# Side-chain replacements in a minibinder for a DUF1877 protein

The target is a DUF1877 domain-containing protein from Micrococcaceae.

Target sequence: MGIRYYAYAFDKDQAEKALADPLTVIGSDPLADAWGLLPASIQGVTEGRQPLPEHDFLYLDKAWPYLQRLTAPPTPSAGARPAYLMFEGDVTYTDCGLSWHPWLRTLLPPEVALIARDLEAISDHEIEAGLGEISSPHQSLKSEVAYATDFFHRAKAFVHAVASEGRGFAYMIG

Starting binder sequence: SEALRMIDEAERKAEELIEEYAESNDIEDNLYALDAILSIYQDIVFDHPDVFDYAARLEAQRRYFRLRDEFIRRVLEHWRRQ

Computed backbone of the complex, before any changes:
């Protein structure tokens, strides 16, 4: 319900540590990063700092389940398209569903390059068609498609930038 | 300021959600309200960039976390009493 998606680019020389533990490259306070704030522990030292650049950080809000559905393999055992690598996952719920353990994944530069190419192959028409089967008989279906499309374009721009710089990224669903 | 007025209104709305949903016996109501509290603060921050400078975004965040933690505490206490 309130689960959100965050991604952080890293340079390829950070790849080994990011693969061993994605938390080494994921910000300590992803919601603060999404809001353009510094983590509480360093606030007041760097007053007036700018938000993370778009090429370093991606925030998809709650759009990620739509993008996951859009890219998921058509059958459980089918080969996944490369774009699914960045949207796969779900949290593990705790405390009666009020808390959760995040899903984390590190994507290395070769994987990012494949994902970038695959994202380019998805048109706005395909997004609308892929999400048009969402069970929503209310007028919100059109607004949900527009919402997902906007975040898809943000994801595409981020991945393109990361790929063009030969970098990887790690993402958190949490 | 205008930002503080929006933050105060968001807090009033969030407090109404806490009072309405914290003691619901339906977990979906608890989850709806938890997300709604975040969305109320996120929406004013994102929709009003000219009004929400860094200090205003920081204040909105501090209030959100305080209200979220209060909501979670009340929900968990409610479920323990069941």

Every structure and outcome here is a computational prediction, and none has been measured in the laboratory.

1. Problem: In the starting design, D35 on binder helix 2 forms salt bridges with target R4 and K62 and rests against M1 and G2. What does D35L do? Solution: It is predicted to destabilize the complex severely, so the starting design remains the working design. The variant has no reliable placement on the target, probably because leucine cannot pair with the two positive charges.

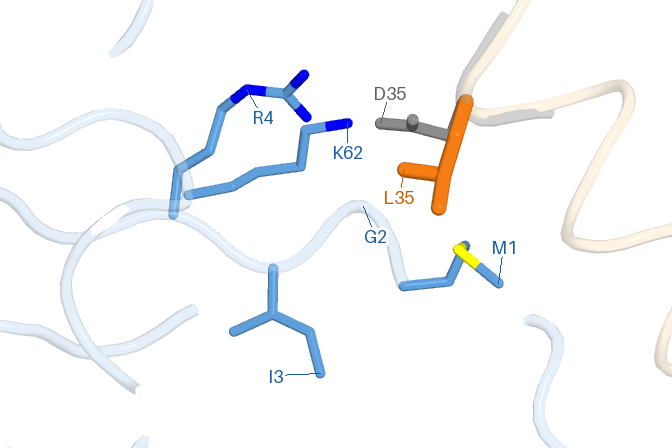
D35L overlaid on the earlier pose, with the old side chain gray, the new one orange, and target M1, G2, I3, R4 and K62 blue. Dashes in these pictures mark polar contacts in a single prediction; the discussion ignores those that don't recur across predictions.

2. Problem: R57, on binder helix 3, hydrogen-bonds to the backbone of target W35 and G36 and touches L37. How does R57Q fare? Solution: The calculation strongly disfavors it and finds no dependable pose. Glutamine can donate hydrogen bonds, but it may lack the reach and charge that suit arginine to backbone carbonyls.

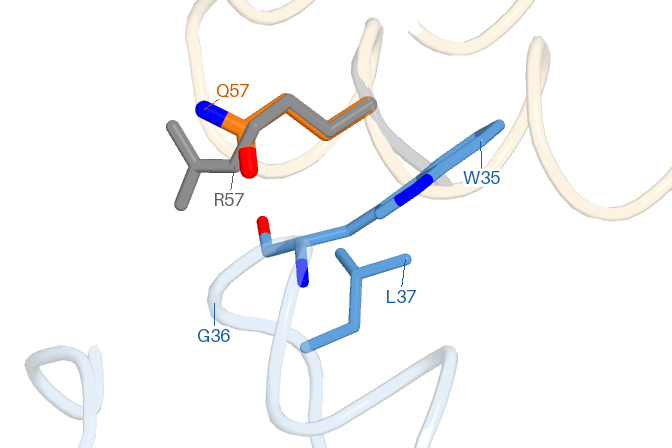
R57Q overlaid on the earlier pose, beside target W35, G36 and L37.

3. Problem: Y54, on binder helix 3, lies against target L37 and hydrogen-bonds to the backbone of L38. What follows from Y54H? Solution: This variant is expected to be a weaker binder. Histidine still touches target L37, but the hydrogen bond disappears, as does a contact between binder L31 and target M1. The shorter side chain probably cannot reach as far as the tyrosine hydroxyl.

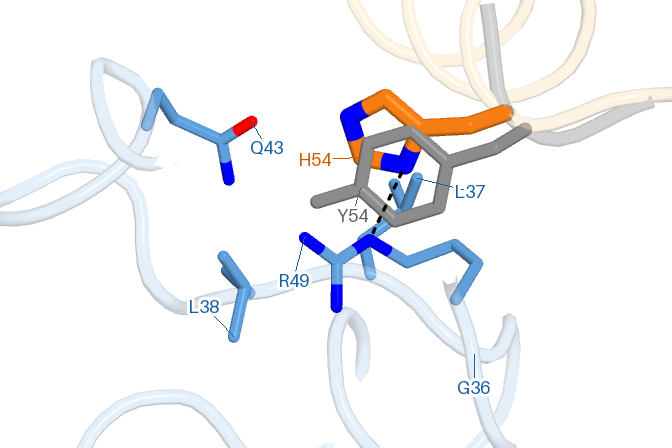
Y54H with target G36, L37, L38, Q43 and R49.

4. Problem: R57E reverses the charge of the binder residue bonded to the backbone of target W35 and G36. Does that help or hurt? Solution: It is expected to hurt badly. No convincing binding geometry emerges, plausibly because a carboxylate has no hydrogen to donate and is repelled by carbonyl oxygens.

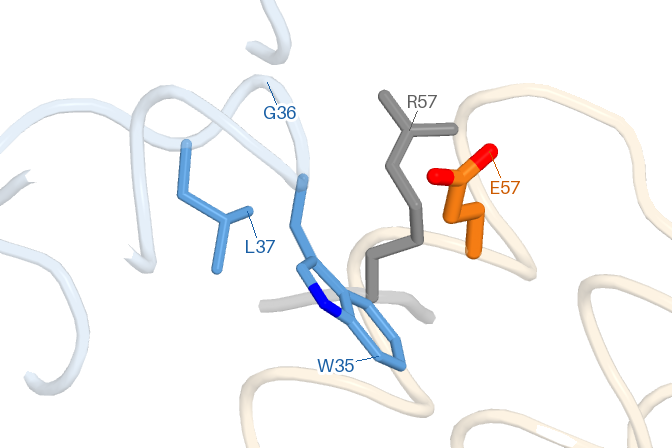
R57E near target W35, G36 and L37.

5. Problem: Binder R57 also leans on the nonpolar side chain of target L37. What happens with the large aromatic ring of R57W? Solution: A far weaker binder is expected, and its position on the target is uncertain. Tryptophan has one donor on a rigid ring, which seems a poor substitute for several on a flexible arm.

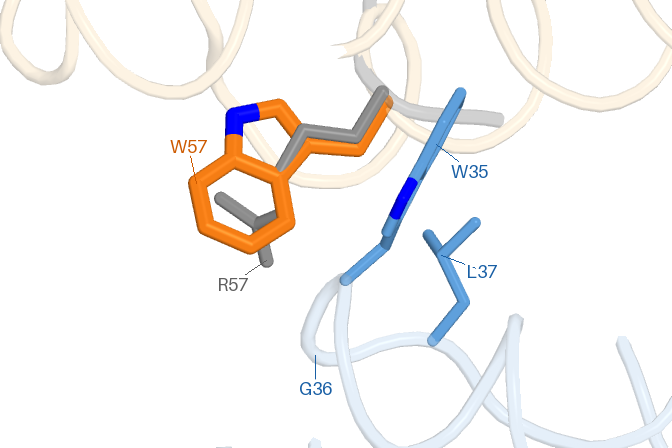
R57W superimposed on the earlier pose, with target W35, G36 and L37.

6. Problem: R57Y offers a ring and a hydroxyl where the binder's arginine meets target W35, G36 and L37. How does it compare? Solution: It is heavily disfavored by the calculation, and R57 stays. The model settles on no trustworthy pose, suggesting that a lone hydroxyl cannot reproduce arginine's backbone bonds.

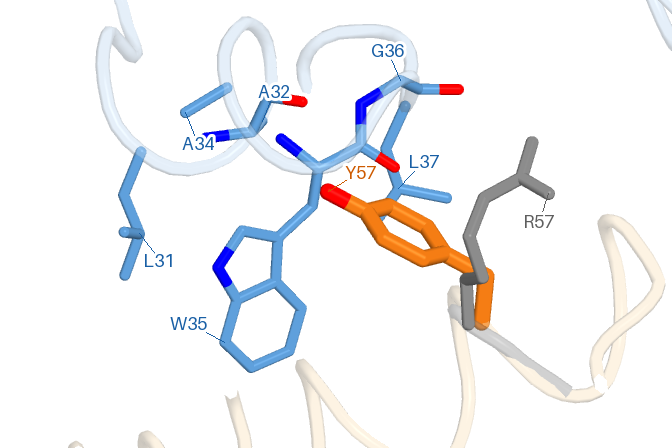
R57Y overlaid on the earlier pose, among target L31, A32, A34, W35, G36 and L37.

7. Problem: S39, on binder helix 2, only grazes target R4 and K62. What is the effect of S39D? Solution: It is predicted to stabilize the complex greatly and enters the working design. D39 forms salt bridges with both residues, which apparently outweigh the nearby negative charge of target D61. Binder Q61 gains a hydrogen bond to the target L31 backbone and a contact with A32, and binder F65 now meets target L31, while binder D35 leaves target M1.

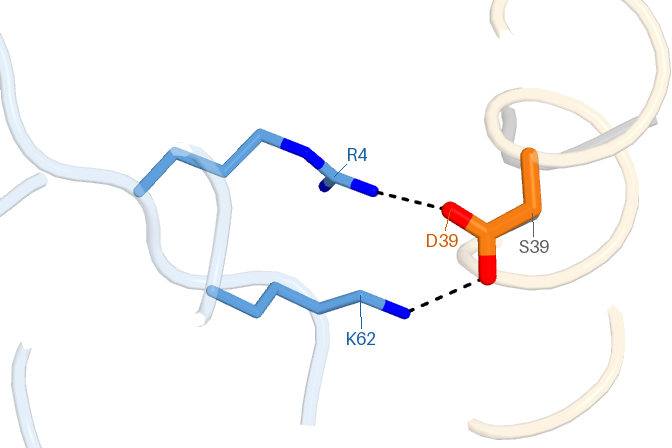
S39D beside target R4 and K62.

8. Problem: A60, on binder helix 3, makes only marginal contact with target W35. What does the bulkier A60I bring? Solution: The replacement is expected to hurt a great deal. Isoleucine gets no better hold on W35. Binder Q42 gains a hydrogen bond to that residue, but binder Y41 loses contact with it, and Q61 loses its links to target L31 and A32. The branched side chain may displace its neighbors, though its own target contacts do not explain the result.

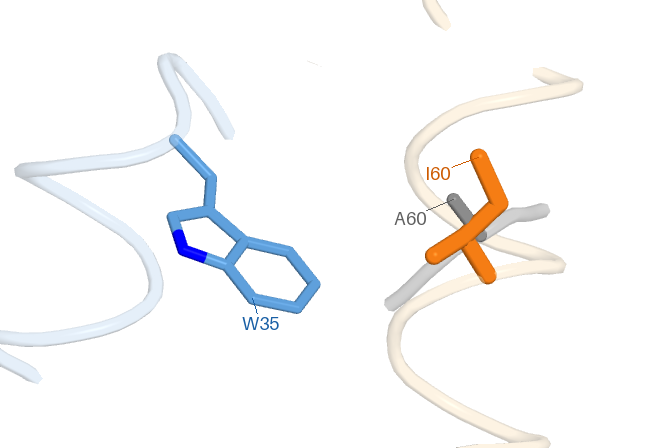
A60I next to target W35.

9. Problem: Y41, on binder helix 2, sits against target W35. How does Y41M change matters? Solution: Predicted stability is about the same, and the working design keeps Y41. Methionine maintains the contact, and binder Q42 adds a hydrogen bond to target W35. Nonpolar surface seems to matter more here than an aromatic ring.

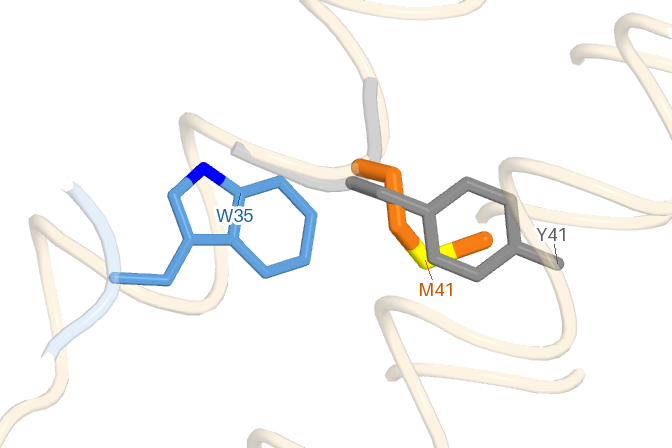
Y41M alongside target W35.

10. Problem: F65, on binder helix 3, touches target L31. What comes of F65K? Solution: The calculation favors it, and K65 is carried forward. Lysine trades the nonpolar contact for a salt bridge with D29 in a target loop, a likely source of the gain. Binder Q61 now rests against target L31, and binder Q42 hydrogen-bonds to target W35.

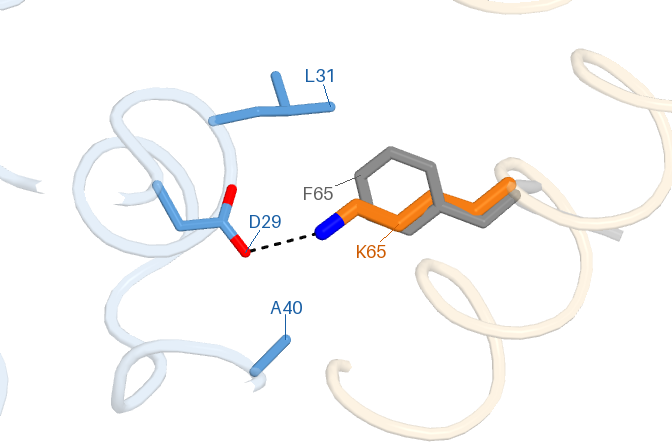
F65K with target D29, L31 and A40.

11. Problem: Y41R puts a long, positively charged side chain where the binder's tyrosine covers target W35. What is the result? Solution: It is predicted to destabilize the complex sharply. No reliable pose remains to inspect. Arginine can stack on tryptophan in some settings, but here the cost of partly burying its charge may be too high.

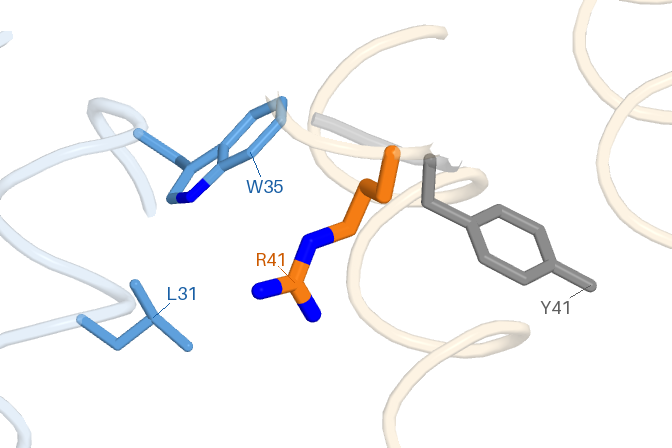
R41 of the Y41R variant, shown with target L31 and W35.

12. Problem: In the working design, L58 on helix 3 contacts target L37. Where does L58Q lead? Solution: The calculation has no real preference, so L58 is retained. Glutamine exchanges that contact for a hydrogen bond to target Q43, and binder L34 picks up target M1. The gains and the loss appear to balance.

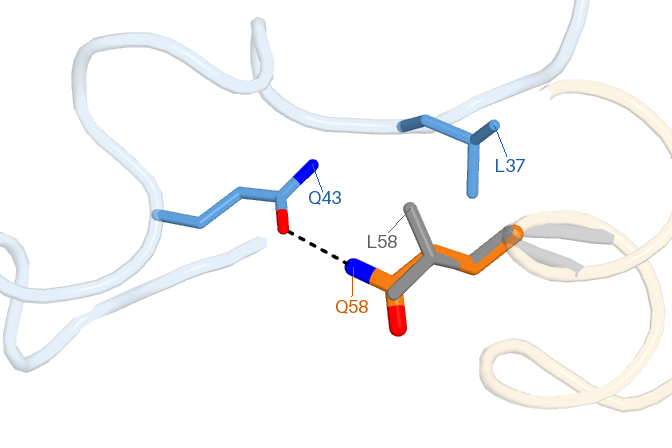
L58Q near target L37 and Q43.

13. Problem: With D39 and K65 in place, binder R57 still bonds to the backbone of target W35 and G36. How does R57F perform? Solution: This variant is expected to be a much weaker binder. Phenylalanine lies against target L37 and R49 but cannot make the backbone bonds. Binder L58 loses target L37 and binder Q61 loses target L31, although binder F46 gains target A34. As with the other replacements of R57, losing arginine's hydrogen bonds is the likely cause.

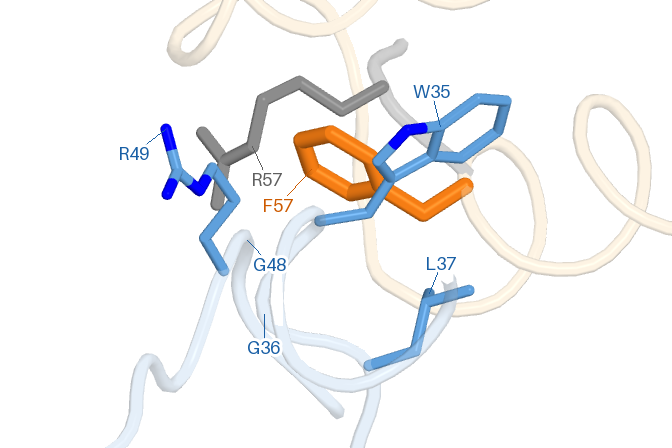
R57F among target W35, G36, L37, G48 and R49.

14. Problem: Y41F removes the hydroxyl from the binder ring that rests on target W35. Does it make a difference? Solution: Predicted binding is essentially unchanged, and Y41 stays. Phenylalanine keeps the contact. Taken with methionine and arginine, this suggests that the position needs a sizable, uncharged side chain and can do without the hydroxyl.

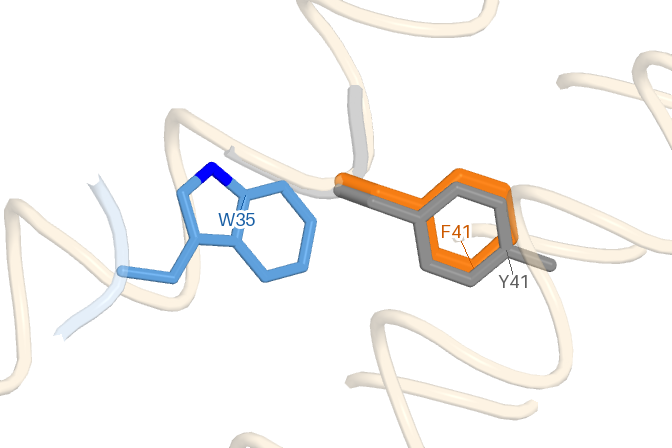
Y41F beside target W35.

15. Problem: F46, on binder helix 2, nestles against target W35 and Y59. What does F46S do to the complex? Solution: A large destabilization is predicted. Serine makes no lasting target contact, binder Q42 loses its hydrogen bond to target W35, and binder Q61 no longer presses against target L31. The small side chain probably leaves the two aromatic rings poorly covered.

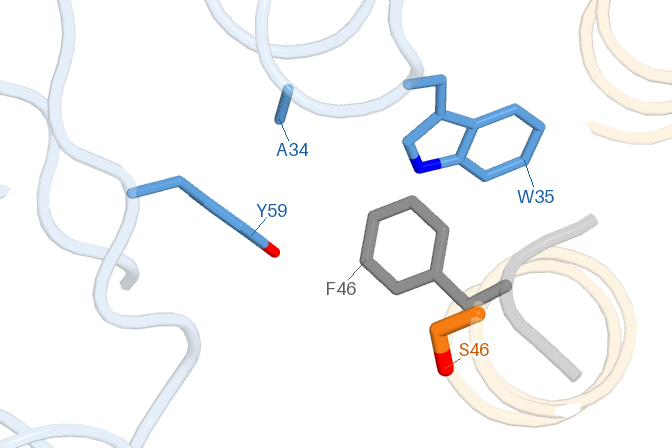
F46S with target A34, W35 and Y59.

16. Problem: W79, near the end of binder helix 3, has no persistent contact with the target. What about W79R? Solution: It is expected to help, and it joins the working design. Arginine hydrogen-bonds to the backbone of target C96, perhaps securing this end of the binder to that loop. New contacts also link binder I27 to target G97, binder D35 to target M1, and binder Y54 to target L38.

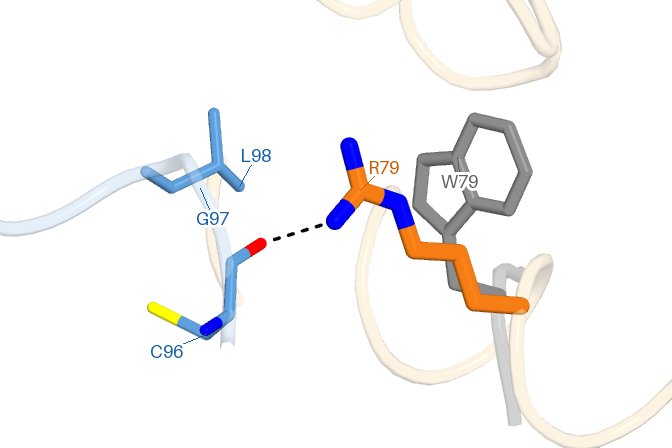
W79R near target C96, G97 and L98.

17. Problem: F46D places a carboxylate where the binder's phenylalanine meets target W35 and Y59. How does the variant rank? Solution: It is strongly disfavored by the calculation. Aspartate finds no steady partner, and the hydrogen bond from binder Q42 to target W35 is lost. As with serine, the missing nonpolar bulk is the probable reason.

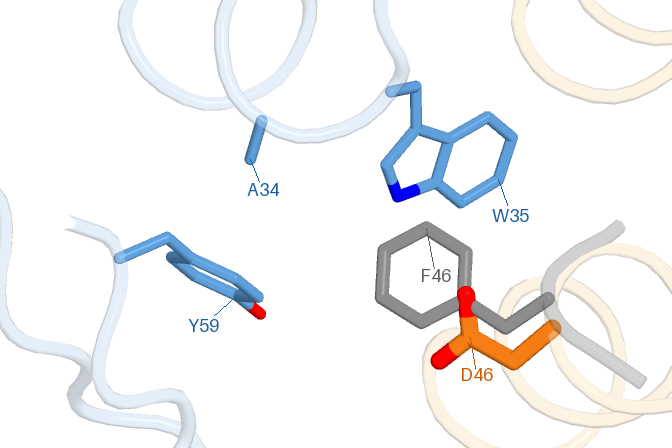
F46D beside target A34, W35 and Y59.

18. Problem: Q42, on binder helix 2, hydrogen-bonds to target W35, Y59 and D61 while lying against the two rings. What is the outcome of Q42D? Solution: It is predicted to destabilize the complex, so Q42 remains. Aspartate keeps the bonds to target W35 and Y59 but faces D61 with a like charge, which probably turns an attraction into a repulsion. Binder R57 and Q61 lose their backbone bonds to target G36 and L31 while gaining contacts with L37 and Q43, respectively, and binder Y54 has less contact with target L38.

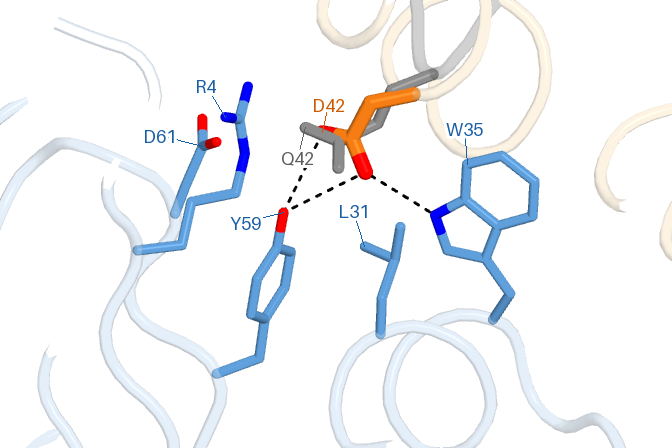
Q42D among target R4, L31, W35, Y59 and D61.

The best design of the series is S39D+F65K+W79R, which is expected to be a far stronger binder than the starting design and has a confidently modelled interface.

Final binder sequence: SEALRMIDEAERKAEELIEEYAESNDIEDNLYALDAILDIYQDIVFDHPDVFDYAARLEAQRRYKRLRDEFIRRVLEHRRRQ

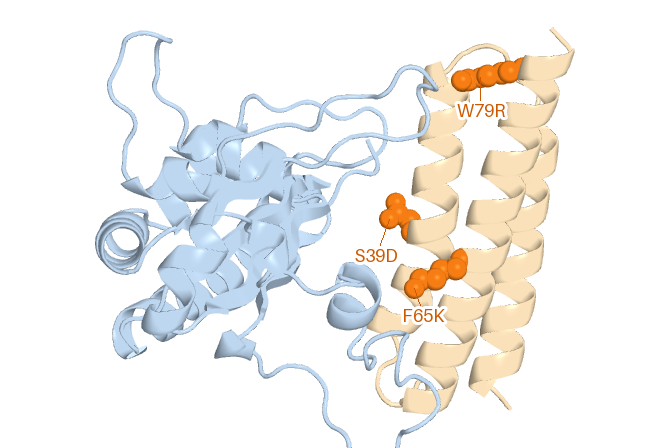
The whole final complex, with the target pale blue, the binder pale orange and the side chains of S39D+F65K+W79R as orange spheres.

For this target, the predictions favor nonpolar cover for W35, surrounded by well-matched polar groups. On binder helix 2, Y41, V45 and F46 supply that cover, while L38, with Y64 from helix 3, meets target L31. Position 41 accepts tyrosine, phenylalanine or methionine, and position 46 does best with its aromatic ring. Aspartates at binder positions 35 and 39 pair with target R4 and K62, whereas position 42, facing target D61, is better served by neutral glutamine.

On binder helix 3, the predictions favor long side chains that donate hydrogen bonds. Y54 reaches the target backbone at L38, R57 at W35 and G36, and R79 at C96. Binder Q61 bonds to the backbone of target L31, and binder K65 complements target D29. The calculations argue against removing the charge at binder position 35, adding a positive charge at 41 or a negative one at 42, putting small polar residues at 46, shortening Y54 to histidine, or enlarging A60 to isoleucine. They are especially consistent about R57, where every replacement tried is expected to weaken binding greatly.